Client: The target is TusB, a sulfurtransferase complex subunit from Pseudomonadota: MTLHLLSRMIETREVAALLNATLRPGDTCLFIQSGVYLAVNNRFGELFSSPVSETVNFRALADHVSARGLSDLLAPKIHTIDYTEFVTLSAENDKCITW

The starting design is a 94-residue minibinder: MSLFEEFSKLVDEMIEGIENPEVREEIKALMKMFMTGAKEFKGEEGAKLAIKASIKILKSMAESASFYDPEKAEILKEFVKEFEEFLEEYEKKH

Predicted structure:
């Protein structure tokens, strides 16, 4: 399983298309830092509209979401995690891709 | 000194060596996340988990940065190298 780390805004259609083409069932997308803005309802739906996204796990770091005032704006599929879960998730995935 | 403290000291020393303040602050924030998250685990296991997790993430960040910020990519690769050497020394002793 691959961990996809989203730590920055994705501003180009080319990067968004490559991300979606790279996703596989059971993968995890983790939003941290400025990347948490991609987890907000409108942006999330635009970025992750393909069928494969129904089989992907979406996580956001709770402290980074709350620090930016986004807690009430997250897309329904997003589940927040704490720092301990972040460490476990990072260590347990065989492969990590940063976008 | 515990393994966690030894690793933390290495991290602090390497961060202080980063001249680019934007990269320094980014790596500092990232390492704080790993160290904070690892505190819930038992001593050596927490440190080992933090080291393994940070190596994996720093590798992926270095690969990504190579396309847009080669200086940042090289700094990240240096961290990976030092952390891998640190972990290898730990594993040889245990």
């Amino acid at each position: 399983m691959t961990l996809h780390l989203l730590s920055r805004m994705i501003e180009t259609r080319e990067v968004a298309a490559l991300l979606n083409a790279t996703l596989r069932p059971g993968d995890t997308c983790l939003f941290i830092q400025s990347g948490v803005y991609l987890a907000v309802n409108n942006r999330f739906g635009e970025l992750f509209s393909s069928p494969v996204s129904e089989t992907v796990n979406f996580r956001a770091l709770a402290d980074h979401v709350s620090a930016r005032g986004l807690s009430d704006l997250l897309a329904p599929k997003i589940h927040t995690i704490d720092y301990t879960e972040f460490v476990t998730l990072s260590a347990e995935n065989d492969k990590c891709i940063t976008w | 000194m515990s393994l966690f403290e030894e690793f933390s000291k290495l991290v602090d020393e390497m961060i202080e060596g980063i001249e680019n303040p934007e990269v320094r602050e980014e790596i500092k924030a990232l390492m704080k996340m790993f160290m904070t998250g690892a505190k819930e685990f038992k001593g050596e296991e927490g440190a080992k988990l933090a080291i393994k997790a940070s190596i994996k993430i720093l590798k992926s960040m270095a690969e990504s940065a190579s396309f847009y910020d080669p200086e940042k990519a090289e700094i990240l690769k240096e961290f990976v190298k030092e952390f891998e050497e640190f972990l290898e020394e730990y594993e040889k002793k245990h």

Where does it sit?

Consultant: Its second helix lies against target residues including Tyr83, Thr84 and Phe86. Its third runs from the target's helical Val87, Ser90 and Ala91 to a strand bearing Cys96 and Thr98. Nothing here is measured; structures and binding effects alike are predictions.

Client: Is the first trial, Y68R, an improvement over this starting baseline?

Consultant: No, it's predicted to be on par, so the baseline stays. The binder's loop residue Tyr68 rests against target Arg8, while arginine finds no steady partner. That contact seems to matter little.

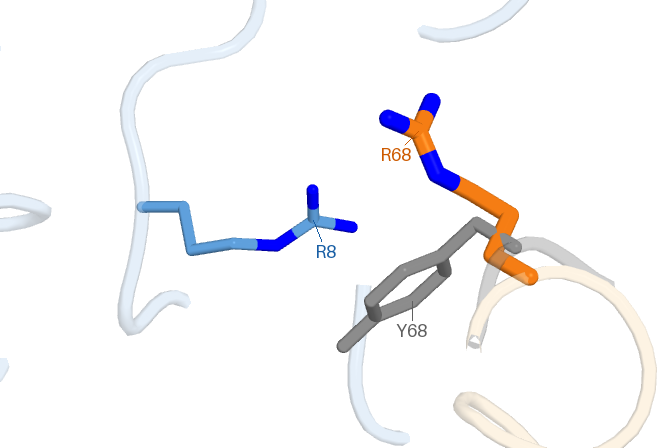
Y68R beside target Arg8, with the old side chain gray, the new one orange and the target blue. Dashes in these pictures mark polar contacts in a single prediction; the text goes by what most predictions agree on, which may be fewer bonds.

Client: What's your best estimate of whether A29W, T36S and I57L together strengthen, weaken or preserve binding?

Consultant: They weaken it, by this estimate, and are dropped. On the binder's second helix, Trp29 adds a contact with target Gln33, and Ser36 keeps threonine's contact with Tyr83. On the third, Leu57 trades target Ser90 for Leu5 and Cys96. Hydrogen bonds to target Ser90 and Thr98 disappear elsewhere. The reshaped side chains may seat the third helix less well, but no single mutation can be blamed.

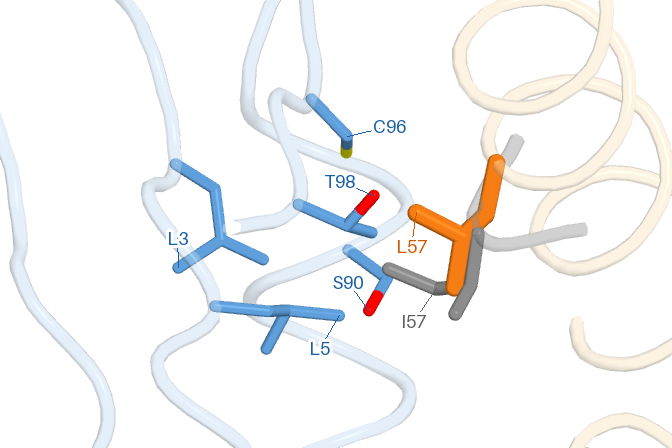
I57L among target Leu3, Leu5, Ser90, Cys96 and Thr98.

Client: For I57N alone, which way does binding move?

Consultant: Sharply downward in the prediction, so binder Ile57 stays. Asparagine keeps the contact with target Ser90, hydrogen-bonds to its backbone and reaches Cys96, while the binder loses contacts with Thr84. Burying a polar amide means stripping away the water around it, which probably costs more than the new bond repays.

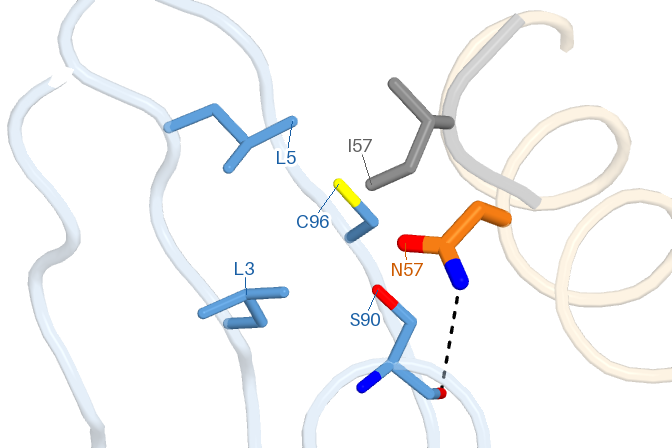
I57N with target Leu3, Leu5, Ser90 and Cys96.

Client: Does K56Y improve on the baseline?

Consultant: No, it's a predicted step backward. Lys56, on the binder's third helix, hydrogen-bonds to the target backbone at Ser90, Ala91 and Asn93. Tyrosine lies against target Ser90 and Cys96 and bonds to the backbone at Asn93, Lys95 and Cys96 instead. Lysine stays, its flexible, charged tip perhaps better suited to the carbonyls where the target helix ends.

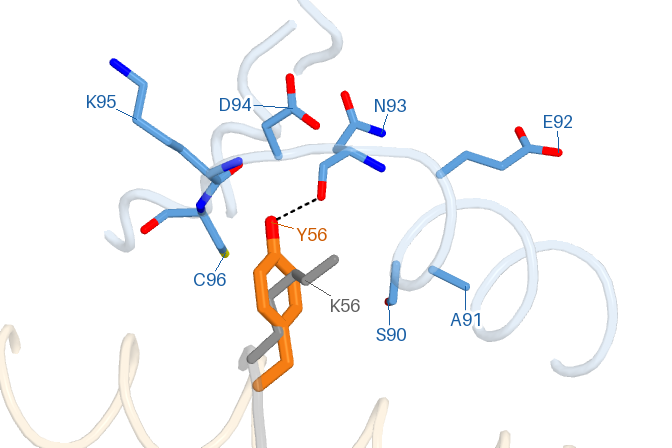
K56Y along the target stretch from Ser90 to Cys96.

Client: Would you expect S60A to strengthen, weaken or preserve binding?

Consultant: Strengthen it, by this estimate, and it becomes the baseline. On the binder's third helix, Ala60 keeps serine's contact with target Cys96 but gives up its hydrogen bond to Thr98. Binder Phe41 and Ala53 now meet target Val87. Alanine favors helices and is easier to bury, which may outweigh the lost bond.

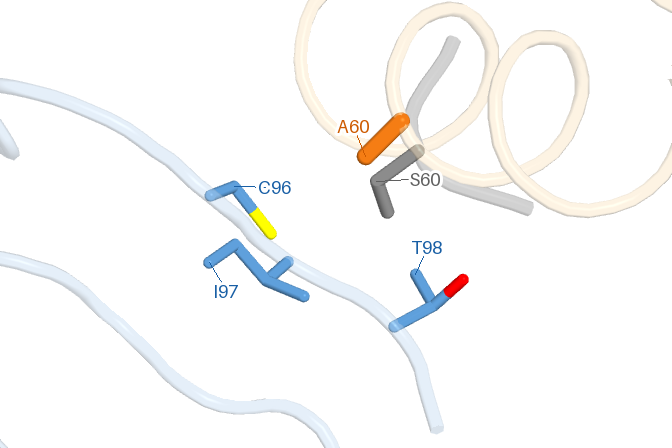
S60A facing target Cys96, Ile97 and Thr98.

Client: What direction does binding take with G37L, A53E and I57L?

Consultant: Steeply downward, as modelled, so none is kept. In the baseline, Gly37 on the binder's second helix grazes target Tyr83, Thr84 and Val87. On the third, Ala53 sits against target Val87, Ser90 and Ala91, and Ile57 meets target Leu5, Ser90 and Cys96. The variant cannot be placed reliably, so there are no new contacts to compare. Crowding is plausible where larger side chains replace the small ones at 37 and 53, though the mutations aren't separated.

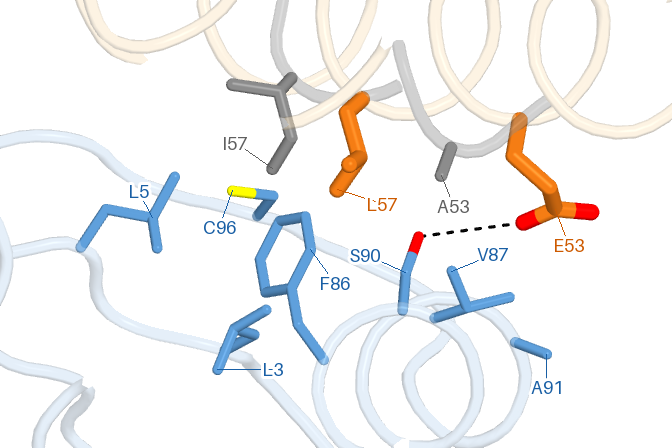
I57L and A53E near target Leu5, Phe86, Val87, Ser90, Ala91 and Cys96.

Client: Is the trial with L30M, S64N and P70M an improvement?

Consultant: Yes, a predicted improvement, and all three join the baseline. On the binder's second helix, Leu30 only brushes target Gln33, whereas Met30 settles against Ile32. On the third, Ser64 now skims target Thr98, and the longer Asn64 hydrogen-bonds to its backbone. Position 70, on the fourth, has no lasting contact either way. Extra reach at 30 and 64 may help, but the credit belongs to the group.

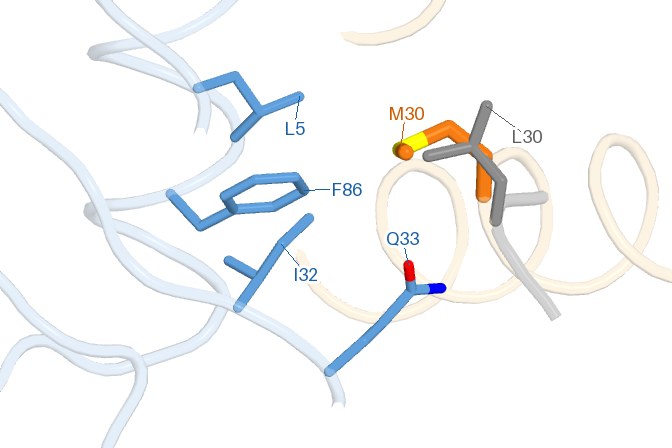
L30M near target Leu5, Ile32, Gln33 and Phe86.

Client: What's your estimate for F34Q, K52A and K72Q: stronger, weaker or preserved?

Consultant: Weaker, by this estimate, so the baseline holds. Phe34, on the binder's second helix, covers target Phe86, Val87 and Ser90; glutamine retains only Val87. Binder position 52 hardly reaches target Ala91 in either form, and Gln72 removes a positive charge near target Arg8. Losing aromatic packing may outweigh that relief, though this trial can't isolate it.

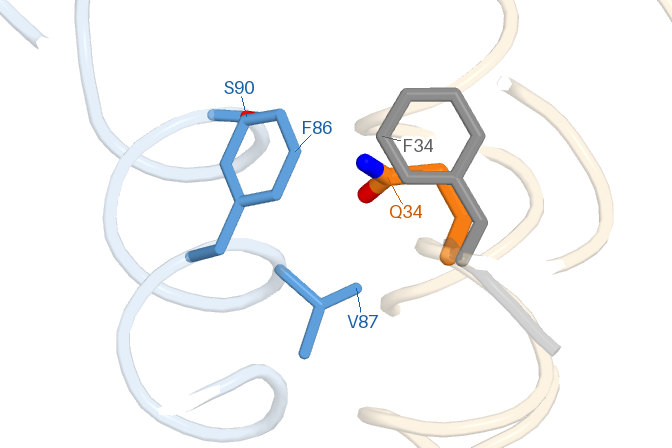
F34Q opposite target Phe86, Val87 and Ser90.

Client: Does K42G shift binding in either direction?

Consultant: No real shift is predicted, and it isn't adopted. Neither lysine nor glycine at this binder loop position holds a contact with the target. Nearby, target Val87 exchanges binder Phe41 for Leu49 as a partner, apparently an even trade.

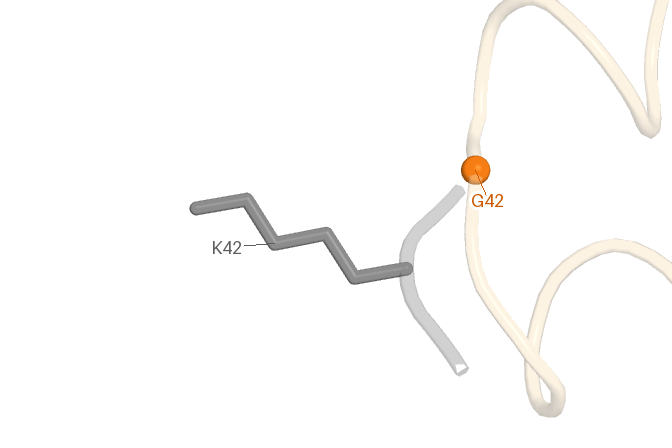
K42G, with no target residue close enough to draw.

Client: Is A53G better than the baseline?

Consultant: Yes, a computed improvement, and it carries forward. Ala53, on the binder's third helix, presses on target Ser90 and Ala91, which glycine scarcely touches. Meanwhile binder Leu49 regains Ala91, Lys56 bonds to that residue's backbone, and Glu40 meets target Thr84. Removing the methyl may let the neighbors settle, despite glycine's usual cost in a helix.

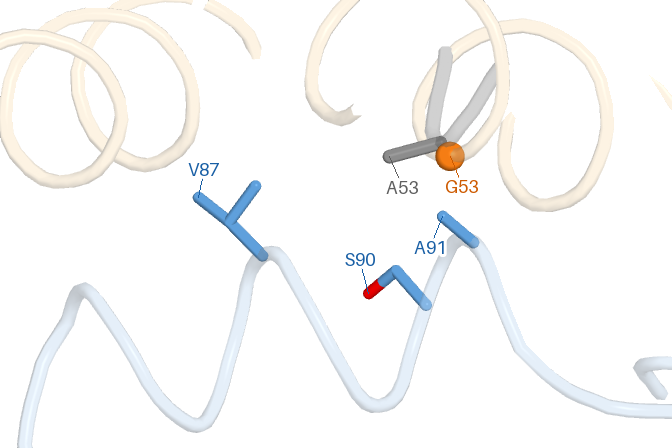
A53G across from target Val87, Ser90 and Ala91.

Client: Would E40L strengthen, weaken or preserve binding?

Consultant: Preserve it, by this estimate, so Glu40 stays. Both side chains lean from the binder's second helix onto target Thr84, suggesting that this contact doesn't need a charge.

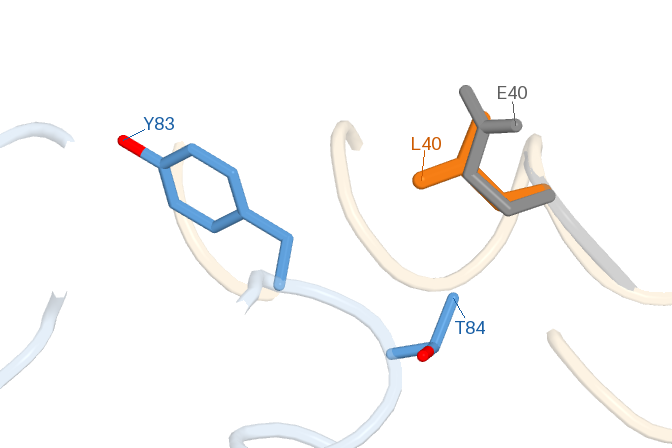
E40L beside target Tyr83 and Thr84.

Client: Which way does binding go with G37R, F41E and M61E?

Consultant: Far downward in the prediction, and all are discarded. In the baseline, binder Gly37 lies just off the target helix, the loop's Phe41 covers target Thr84 and Val87, and binder Met61 grazes target Thr98. The variant has no dependable placement. Bulk at 37 or charges replacing nonpolar side chains could be responsible.

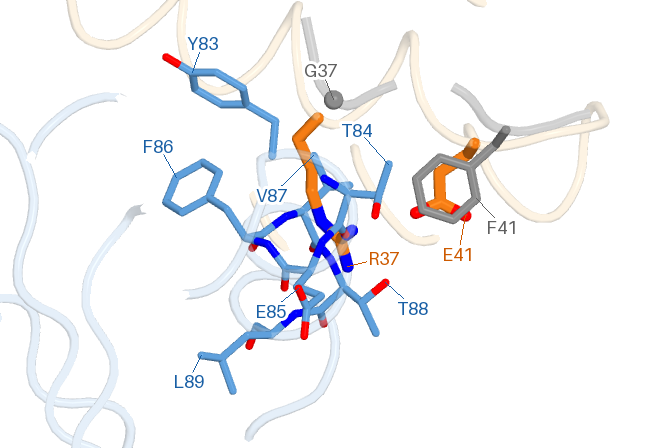
G37R and F41E laid onto the earlier design's pose, beside target Tyr83 through Leu89.

Client: Does Y68Q improve matters?

Consultant: No, it's modelled as on par and isn't kept. Binder Tyr68 only brushes target Arg8 in this baseline, and glutamine makes no stable contact. As with arginine, little seems to be lost.

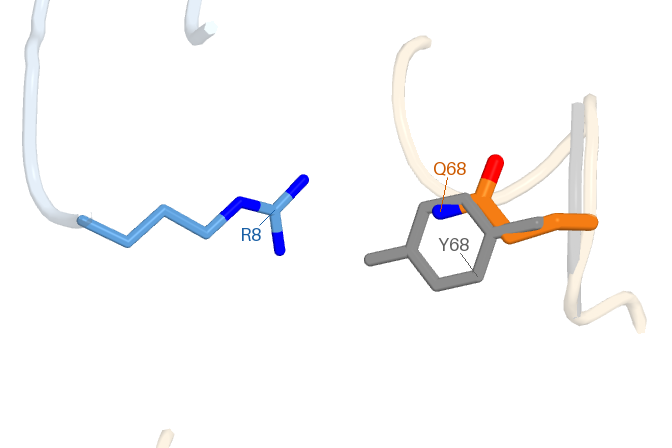
Y68Q near target Arg8.

Client: And your best estimate for E40R?

Consultant: It preserves binding, by this estimate, leaving the baseline unchanged. Binder Glu40 rests on target Thr84, while arginine merely skims Asp82, Tyr83 and Thr84. The nearby aspartate apparently offers no net reward for reversing the charge.

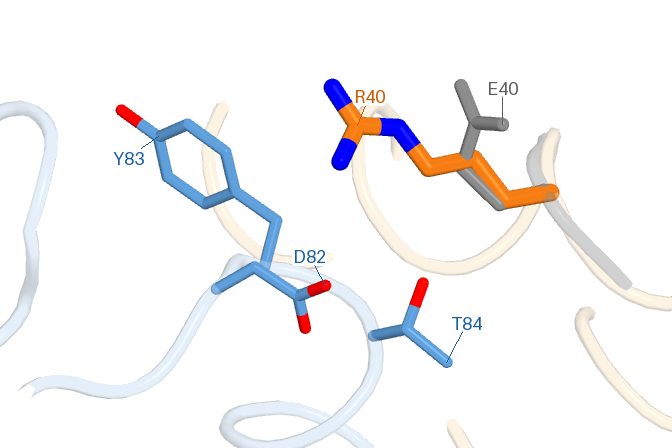
E40R next to target Asp82, Tyr83 and Thr84.

Client: For L49Q, A50K and A60K, what is the direction of any change?

Consultant: Downward, with a large predicted loss, so the baseline stands. All three lie on the binder's third helix, where Leu49 rests on target Ala91, Ala50 just reaches target Val87, and Ala60 fits against target Cys96, Ile97 and Thr98. Where the variant would sit is uncertain, so its contacts can't be read. A long, charged lysine may find no room where alanine faces the target, but the trial doesn't show which mutation does the harm.

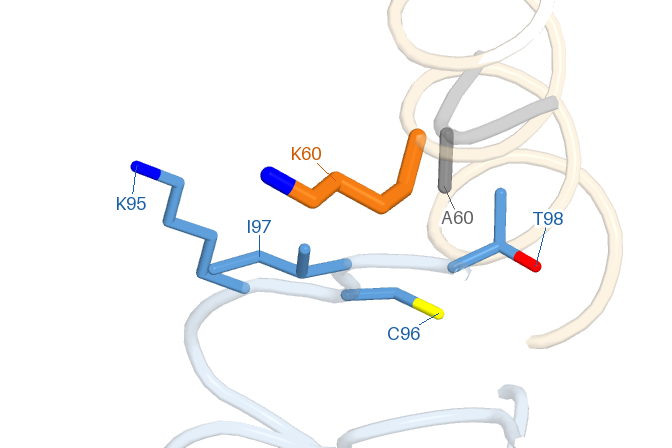
A60K laid onto the earlier design's pose, by target Lys95, Cys96, Ile97 and Thr98.

Client: Is the variant with F4Y, K42G and E88K an improvement over the baseline?

Consultant: No, it's predicted to be on par, so these mutations are left out. These binder positions, in the first helix, a loop and the fourth helix, have no steady hold on the target before or after. Elsewhere, binder Glu40 moves from target Thr84 to Tyr83, and binder Leu49 replaces Phe41 against target Val87, seemingly to no net effect.

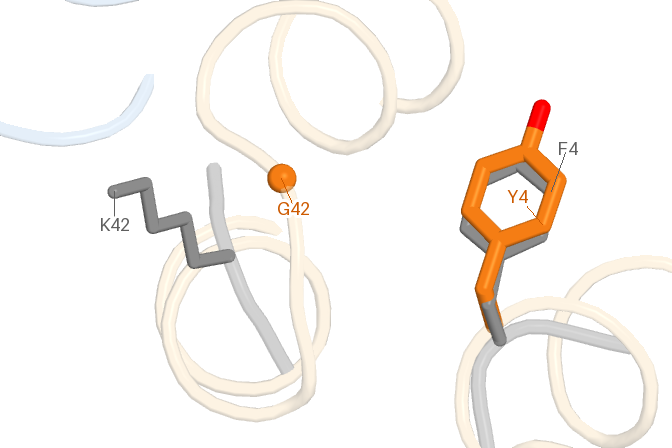
F4Y and K42G, with no target residue near enough to draw.

Client: Do you expect N64K to strengthen, weaken or preserve binding?

Consultant: Preserve it, by this estimate, and Asn64 stays. From the binder's third helix, asparagine touches target Thr98 and hydrogen-bonds to its backbone. Lysine lies along target Thr98 and Trp99 and bonds to the Trp99 backbone instead, while bringing its positive charge close to target Arg8. The added contact and the repulsion may roughly cancel.

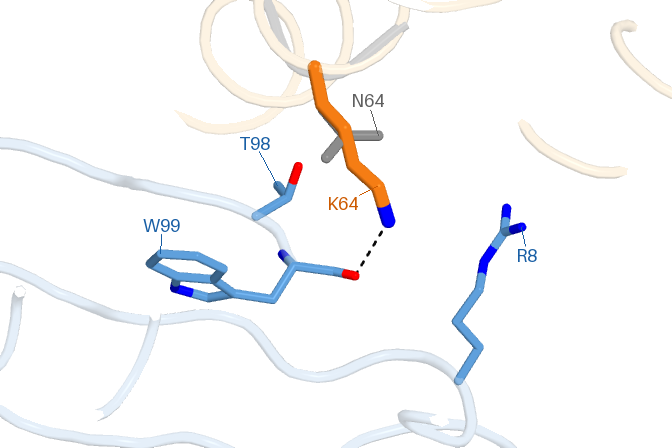
N64K with target Arg8, Thr98 and Trp99.

Client: Which design is the best overall?

Consultant: The one carrying L30M, A53G, S60A, S64N and P70M. It is predicted to bind far better than the starting design, and its interface is modelled with confidence. Its sequence is: MSLFEEFSKLVDEMIEGIENPEVREEIKAMMKMFMTGAKEFKGEEGAKLAIKGSIKILKAMAENASFYDMEKAEILKEFVKEFEEFLEEYEKKH

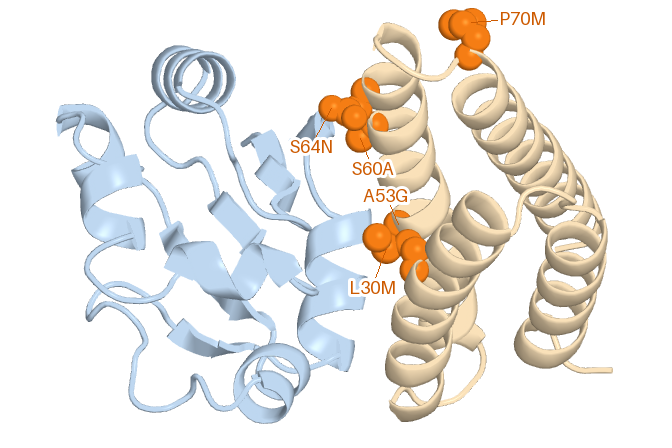
The whole final complex, with the target pale blue, the binder pale orange and the side chains that differ from the start as orange spheres.

Client: So what does this target want from a binder?

Consultant: The predictions favor a mostly nonpolar face with large and small side chains in particular places. Binder Met33 covers target Ile32, His64, Tyr83 and Phe86, binder Phe34 meets target Phe86 and Ser90, and binder Phe41 lies over target Thr84 and Val87. On the binder's third helix, Leu49 touches target Ala91, and Ile57 fits among target Leu5, Ser90 and Cys96. Polar asparagine at 57 fares far worse even though it adds a hydrogen bond.

They also favor very small residues where the surfaces come close: glycine over alanine at binder position 53 and alanine over serine at 60, each supported by a single mutation. The favored polar contacts go to the target's backbone, from binder Lys56 to Ala91 and Asn93, and from binder Asn64 to Thr98. Lysine does about as well at 64, whereas tyrosine at 56 does worse. Met30, Asn64 and Met70 are supported only as a group.

The predictions argue against bulky or charged replacements at binder positions 37, 50, 53 and 60, and against polar replacements for Phe34 and Phe41, though those warnings all come from combined mutations. The substitutions tried at binder positions 4, 40, 42, 68 and 88 leave predicted binding about the same, so those look like the places with the most freedom.